Biochemist: The target is a cyclase/dehydrase from Micromonosporaceae.

Its sequence is: MRYEETSLIDAPVEVVWRLTVEIDGWPEFLPTVQRVERLDAGEVRVGTRARVKQPGQLSAIWTVTRLEAGREFTWETRRTGLRLTGRHLLEPAGAGTRMTLVLEVDGAAARAATAVLGGMMRTTLRRESAGFARRATAPRD

The starting minibinder is: SRRQAGDEYVSFAKLMATRAEQNPVSLPKLREAKKLLKALVRAFGGEANRKLRHHLARIQAAIKKAE

Backbone model:
């Protein structure tokens, strides 16, 4: 199952990308992310792992599987019966950015998960998209 | 580990049951959740089994309310 949320953000791709890869900062502006703990030193790259805590859930380890600067950040988490894949896709749109957030749900438990939790998953994507848009366009120095 | 797998499924079952109690979920969707939870109760023993049975009962109550 695949869920998507596309938004137009009035900020340059470079700005949105920086917010995307600086995953330690996500709890400051994403209400759906309570904590991010980097498990590997250095810049975010393919293979980078982070422990992420979301409301009402056990923490999960997410691993970066694709990274294309200014265009795509993709990571996944595996747990018994489920594989979740999250994608952040960025494209220039004039002086701004078109951002698509994707959640893919696979595995033996995916049918039950999407049947009951699909509404929550769509709402989470909308809230994350809005959080990025607000943060990217917020007044700064 | 098997304990970690049990904890993960218990957390997942809790999330589904809580969501079903807080929001309208159709009978076919609730039955999908029930099918999975029954399989998990058969697969895990001990404390995980007890917790999974608790959340299965929550899903079954949601089904009865929706019928």
């Amino acid at each position: 199952m695949r869920y998507e949320e596309t938004s137009l953000i009035d900020a340059p791709v470079e700005v949105v990308w920086r917010l995307t890869v600086e995953i330690d900062g996500w709890p400051e502006f994403l209400p759906t992310v309570q904590r991010v703990e980097r498990l590997d030193a250095g810049e975010v790259r393919v293979g980078t792992r982070a422990r992420v805590k979301q409301p009402g859930q056990l923490s999960a380890i997410w691993t970066v599987t694709r990274l294309e600067a200014g265009r795509e950040f993709t990571w996944e988490t595996r747990r018994t019966g489920l594989r979740l894949t999250g994608r952040h896709l960025l494209e220039p749109a004039g002086a701004g950015t078109r951002m698509t957030l994707v959640l893919e749900v696979d595995g033996a438990a995916a049918r039950a998960a999407t049947a009951v939790l699909g509404g929550m998953m769509r709402t989470t994507l909308r809230r994350e998209s809005a959080g990025f848009a607000r943060r990217a366009t917020a007044p700064r120095d | 580990s098997r304990r970690q797998a049990g904890d993960e499924y218990v957390s997942f079952a809790k999330l589904m049951a809580t969501r079903a109690e807080q929001n309208p979920v159709s009978l076919p969707k609730l039955r999908e959740a029930k099918k999975l939870l029954k399989a998990l109760v058969r697969a895990f023993g001990g404390e995980a089994n007890r917790k999974l049975r608790h959340h299965l009962a929550r899903i079954q109550a949601a089904i009865k309310k929706a019928e």

Structural biologist: All the structures and binding outcomes we discuss are predicted by a model, not measured.

Biochemist: The first step is R19M, in helix 1 of the binder. What happens?

Structural biologist: Predicted binding is about the same, so the starting design remains our template, the best so far. Arginine lies against the target's V116, L117 and M120, and methionine keeps L117 and M120. The positive charge seems dispensable on this nonpolar patch.

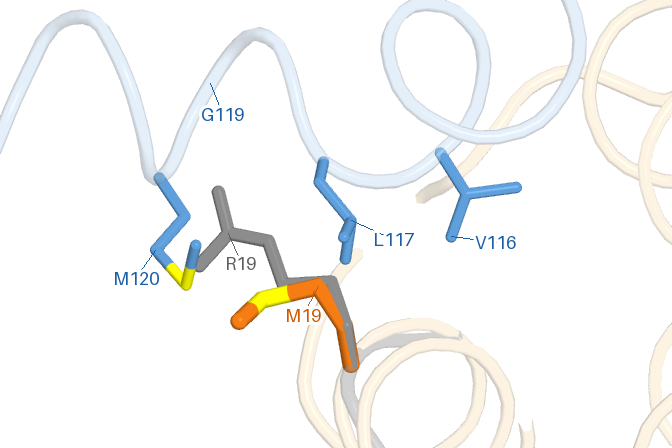
R19M is shown with the old side chain in gray, the new one in orange, and target residues V116, L117, G119 and M120 in blue. Only one of the repeated predictions is pictured each time, with dashes for its possible hydrogen bonds; the description keeps to bonds found in a majority of the models.

Biochemist: What about L15F+L36V, one substitution in each helix?

Structural biologist: The pair is predicted to weaken binding greatly. In the template, L15 meets the target's Q57, L117 and M120, while L36 meets its A109 and A112. The variant cannot be placed reliably on the target, so its contacts are unknown, and this step cannot apportion the blame.

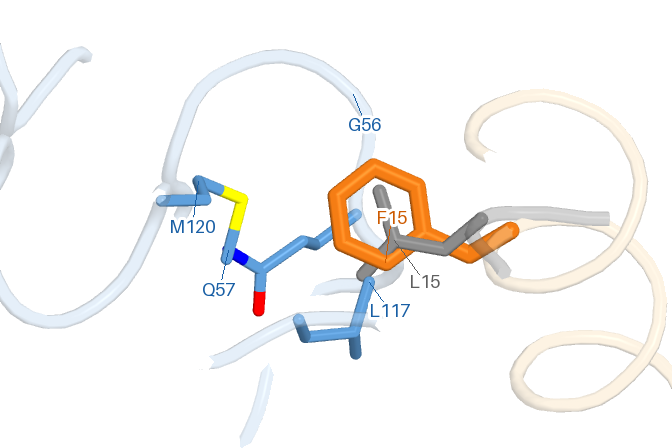
L15F is shown with target residues G56, Q57, L117 and M120.

Biochemist: Back at position 19, what does R19Y do?

Structural biologist: It is predicted to strengthen binding greatly, and this variant becomes the template. Tyrosine keeps arginine's contacts with the target's V116, L117 and M120, reaches G119, and forms a hydrogen bond to the backbone of M120. The ring probably suits the nonpolar surface while the hydroxyl anchors it.

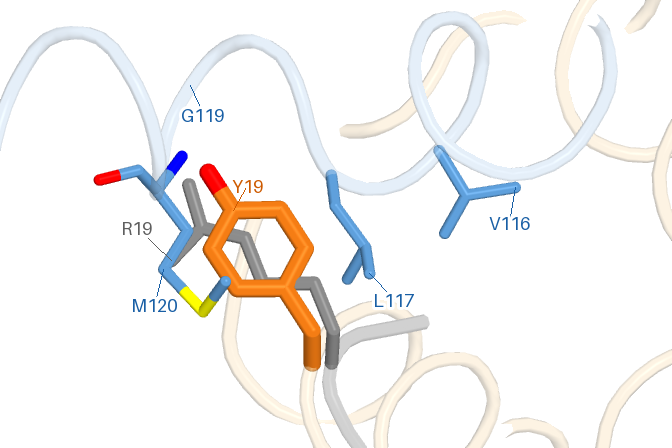
R19Y is shown with target residues V116, L117, G119 and M120.

Biochemist: And Y19F, the same ring without the hydroxyl?

Structural biologist: Predicted binding weakens sharply, so Y19 stays. Phenylalanine still touches the target's V116, L117 and M120, but the hydrogen bond and the G119 contact disappear. The binder's E8 also stops resting against target T80. This suggests that the hydroxyl supplies much of tyrosine's advantage.

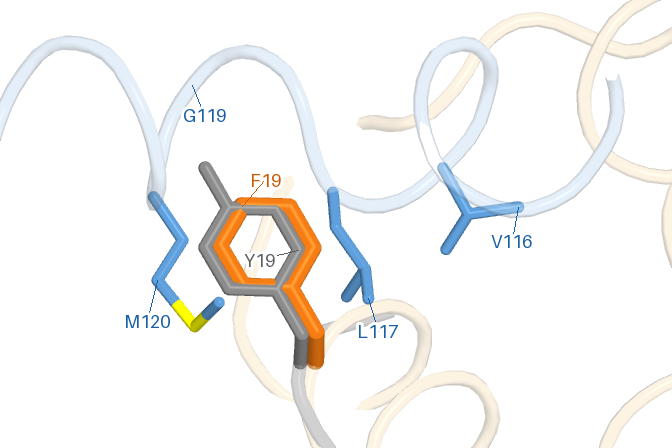
Y19F is shown with target residues V116, L117, G119 and M120.

Biochemist: How does L36W fare in helix 2?

Structural biologist: It is predicted to weaken binding. Tryptophan covers the same target residues as leucine, A109 and A112, while the binder's E8 loses its packing against target T80 and its F12 loses target A109. The larger ring may disturb the seating of helix 1 without gaining a new partner.

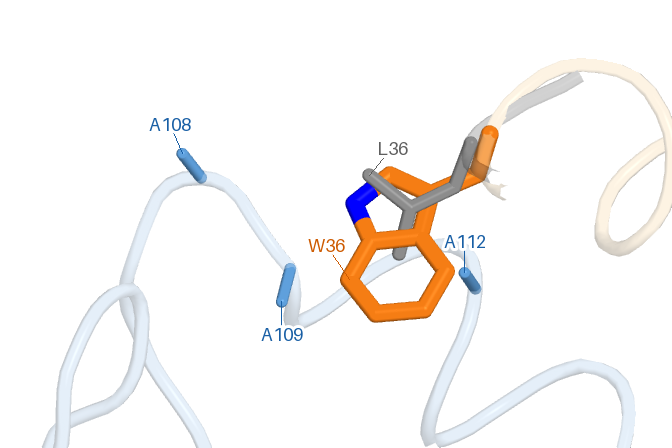
L36W is shown with target residues A108, A109 and A112.

Biochemist: And L36V on its own?

Structural biologist: Binding is predicted to weaken greatly, and L36 stays. The shorter valine touches the target's A112 but no longer reaches A109, and it is generally less suited to a helix. This substitution could be enough to explain the earlier pair's result, leaving L15F unresolved. With both larger and smaller replacements faring worse, leucine appears well sized here.

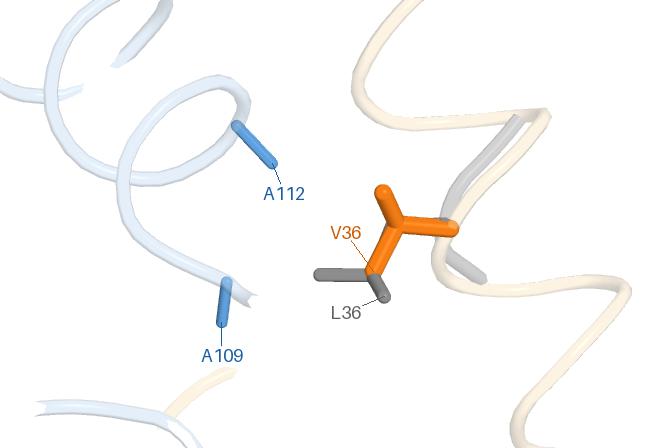
L36V is shown with target residues A109 and A112.

Biochemist: What comes of A33G, also in helix 2?

Structural biologist: It is predicted to strengthen binding, and G33 joins the template. Alanine and glycine both only graze the target's A112 and V116. Elsewhere, the binder's F12 loses target A109 and its Y19 loses target V116. Removing a methyl group might let the helices settle differently, but the contacts do not explain the gain.

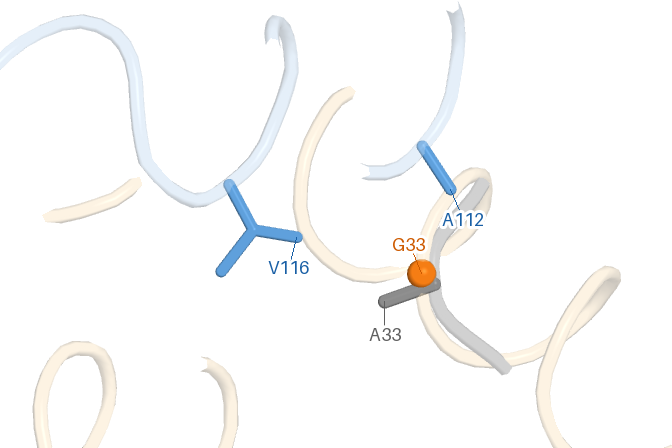
A33G is shown with target residues A112 and V116.

Biochemist: Next is D7I+F12L, both in helix 1. What happens?

Structural biologist: Together they are predicted to strengthen binding, and both enter the template. Position 7 just brushes the target's L58 before and after. F12 touches the target's L82, A113 and L117, whereas leucine keeps only L82. The binder's K29 also no longer sits near the target's R122, which may ease repulsion between positive charges. The cause remains uncertain, and neither substitution can be credited alone.

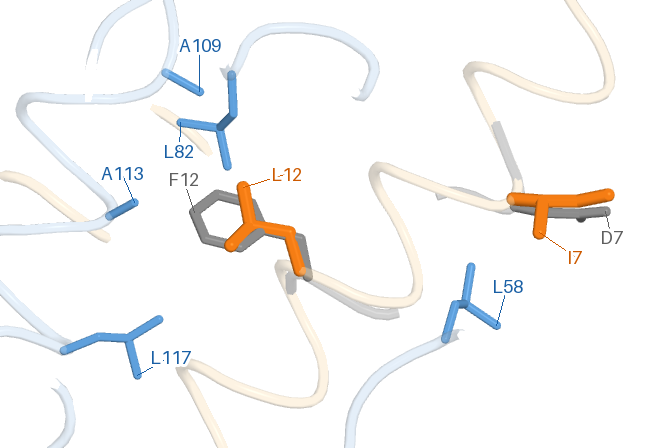
D7I+F12L is shown with target residues L58, L82, A109, A113 and L117.

Biochemist: What does A20E do, farther along that helix?

Structural biologist: It is predicted to weaken binding severely. Alanine sits at the very edge of contact with the target's V116, and the glutamate variant has no dependable bound arrangement. A larger, charged side chain may be hard to accommodate beside that valine, though there are no new contacts to confirm it.

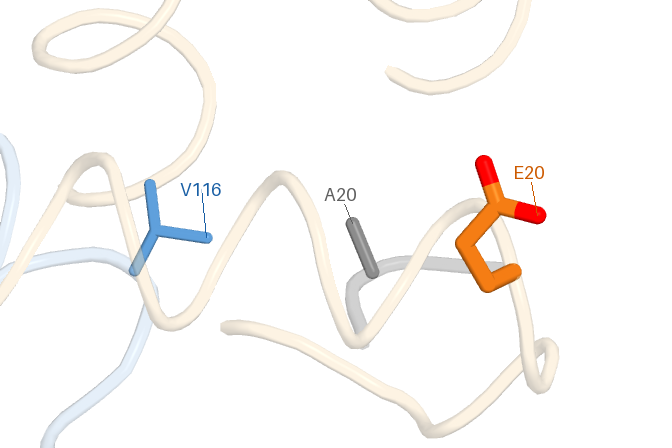
A20E is shown near target V116, with the variant laid onto the earlier design's pose.

Biochemist: And A20L+E32L, spanning both helices?

Structural biologist: Predicted binding weakens, so neither is kept. L20 now presses on the target's V116, and position 32 trades the target's R111 for V116 while retaining A115. The binder's M16 shifts from target A112 to A113, its L12 loses target L82, and its Y19 loses the hydrogen bond to target M120. Extra bulk around V116 may displace useful contacts, but either substitution could be responsible.

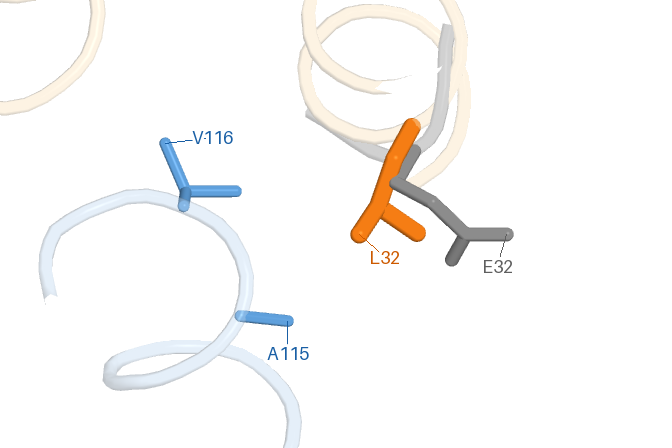
E32L is shown with target residues A115 and V116, with the old binder laid onto the new pose.

Biochemist: How about K29V in helix 2?

Structural biologist: A large weakening of binding is predicted. Valine keeps lysine's contact with target A115 and adds V116, while the binder's L12 gains target A113 and its Y19 regains V116. However, the binder's E32 comes away from the target's R111 and A115, and its E8 from target R79. A side chain that branches near the backbone may seat helix 2 less favorably despite the new contacts.

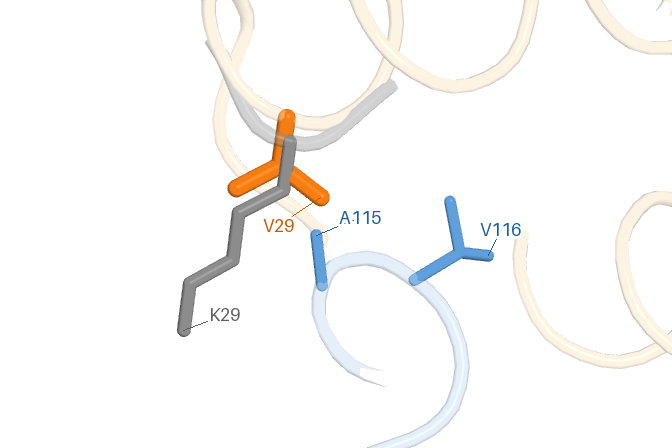
K29V is shown with target residues A115 and V116.

Biochemist: What is the effect of S11E in helix 1?

Structural biologist: Predicted binding hardly changes, and the template keeps S11. Both residues lie against L58 in a target loop, and glutamate adds a hydrogen bond to its backbone. The cost of pulling a charged group away from water may cancel that benefit.

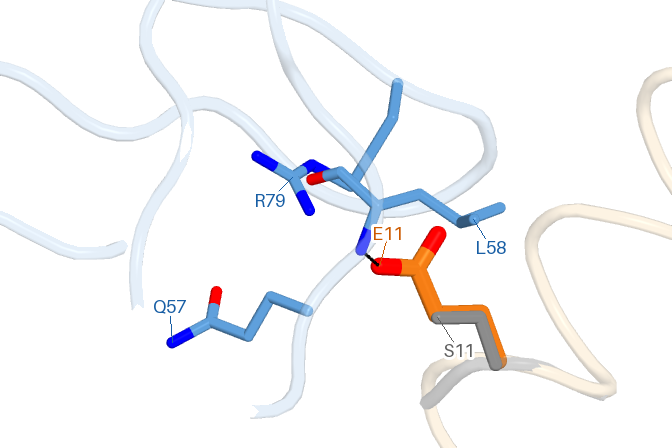
S11E is shown with target residues Q57, L58 and R79.

Biochemist: And M16W, in the same helix?

Structural biologist: It is predicted to weaken binding greatly. Methionine fits against the target's A112, V116 and L117, and tryptophan gives up A112. The binder's L12, Y19 and K29 also lose target L82, L117 and A115, respectively. A flexible chain probably follows this helical surface, whereas a broad, rigid ring pushes its neighbors away.

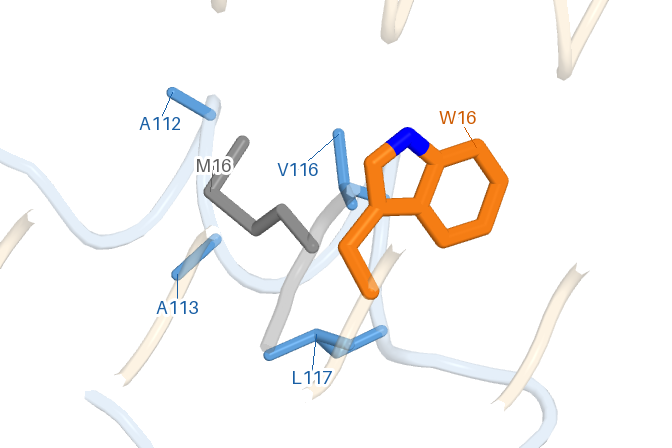
M16W is shown with target residues A112, A113, V116 and L117.

Biochemist: Returning to position 29, what does K29G do?

Structural biologist: Binding is predicted to stay about level, so K29 remains. Lysine rests on the target's A115, while glycine only skims A115 and V116. Lysine's contact therefore seems to matter little, and the valine result more likely reflects valine's shape than the missing charge.

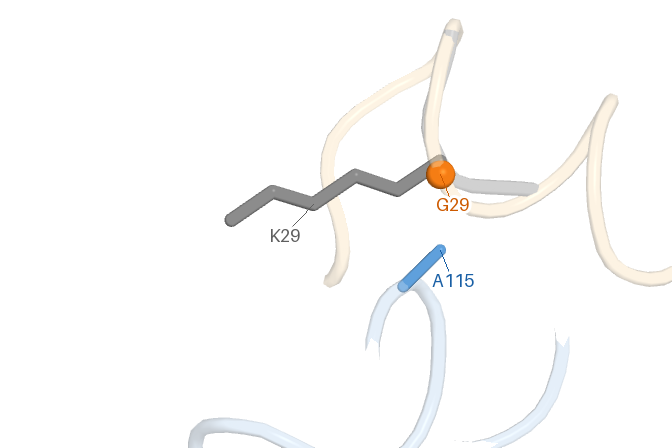
K29G is shown with target residue A115.

Biochemist: What about Q22K in helix 1?

Structural biologist: It leaves predicted binding essentially unchanged and is not carried forward. Neither glutamine nor lysine makes a lasting contact with the target, so the added charge presumably has little to act on.

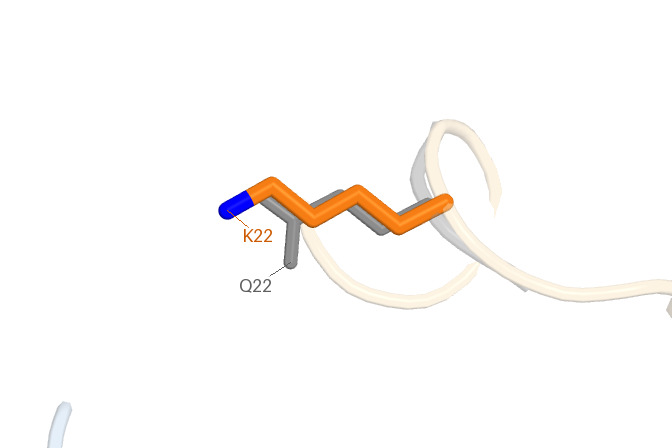
Q22K is shown with no target residue close enough to be drawn.

Biochemist: How does L12Y fare?

Structural biologist: Predicted binding is much the same, and L12 stays. Tyrosine keeps leucine's contact with target L82, adds R79 and T80, and hydrogen bonds to the T80 backbone. Meanwhile, the binder's E8 loses target R79 and its M16 loses target A112, so the gains and losses may balance.

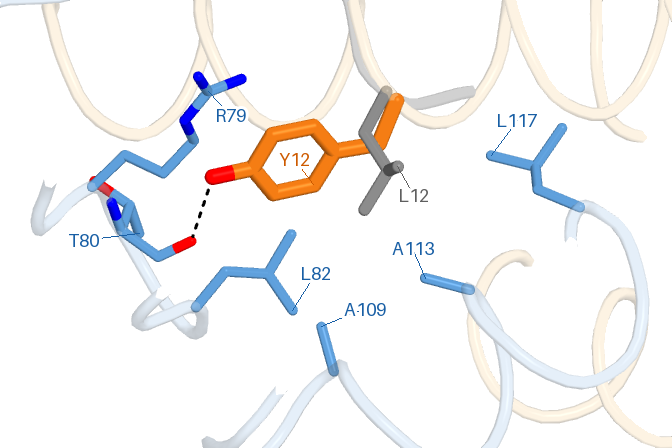
L12Y is shown with target residues R79, T80, L82, A109, A113 and L117.

Biochemist: And A5Q, near the start of helix 1?

Structural biologist: No appreciable change in binding is predicted, so A5 stays. Both side chains sit against the target's T80, and glutamine's extra length finds no new partner.

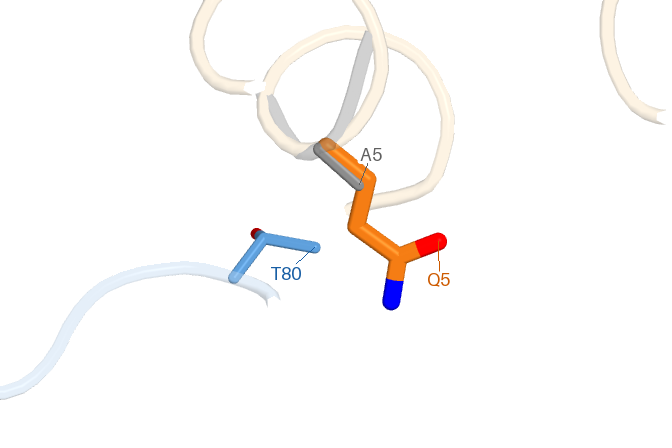
A5Q is shown with target residue T80.

Biochemist: Which design is best overall?

Structural biologist: The template carrying D7I+F12L+R19Y+A33G. It is predicted to bind far more strongly than the starting design, and its interface is modelled with confidence.

Its sequence is: SRRQAGIEYVSLAKLMATYAEQNPVSLPKLREGKKLLKALVRAFGGEANRKLRHHLARIQAAIKKAE

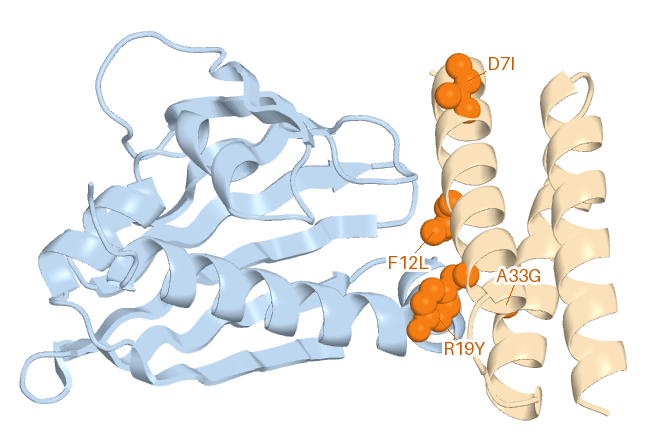
The final complex is shown with the target in pale blue, the binder in pale orange, and the side chains that differ from the start as orange spheres.

Biochemist: What does this target want from a binder?

Structural biologist: The predictions favor a well-fitted nonpolar face against the target's helical stretch from A109 to M120. The clearest preference is tyrosine at binder position 19, with its ring on that surface and its hydroxyl bonded to the backbone of target M120. They also favor flexible methionine at 16 and medium-sized leucine at 36. The binder's L15 spans target Q57, L117 and M120, and its E32 meets target R111 and A115, though neither is varied alone.

Toward the start of helix 1, the binder's A5, E8 and Y9 gather around target T80, with E8 supplying hydrogen bonds, while its S11 and L12 meet target L58 and L82, respectively. Glycine is favored over alanine at binder position 33, and I7 with L12 is favored as a pair. Positions 5, 11 and 22 tolerate the replacements tried, as does 12 with tyrosine.

The predictions argue against tryptophan at 16 or 36, valine at 29 or 36, glutamate at 20, and removing the hydroxyl at 19. They favor judging each substitution across the whole interface, because a new contact can come at the expense of those already in place.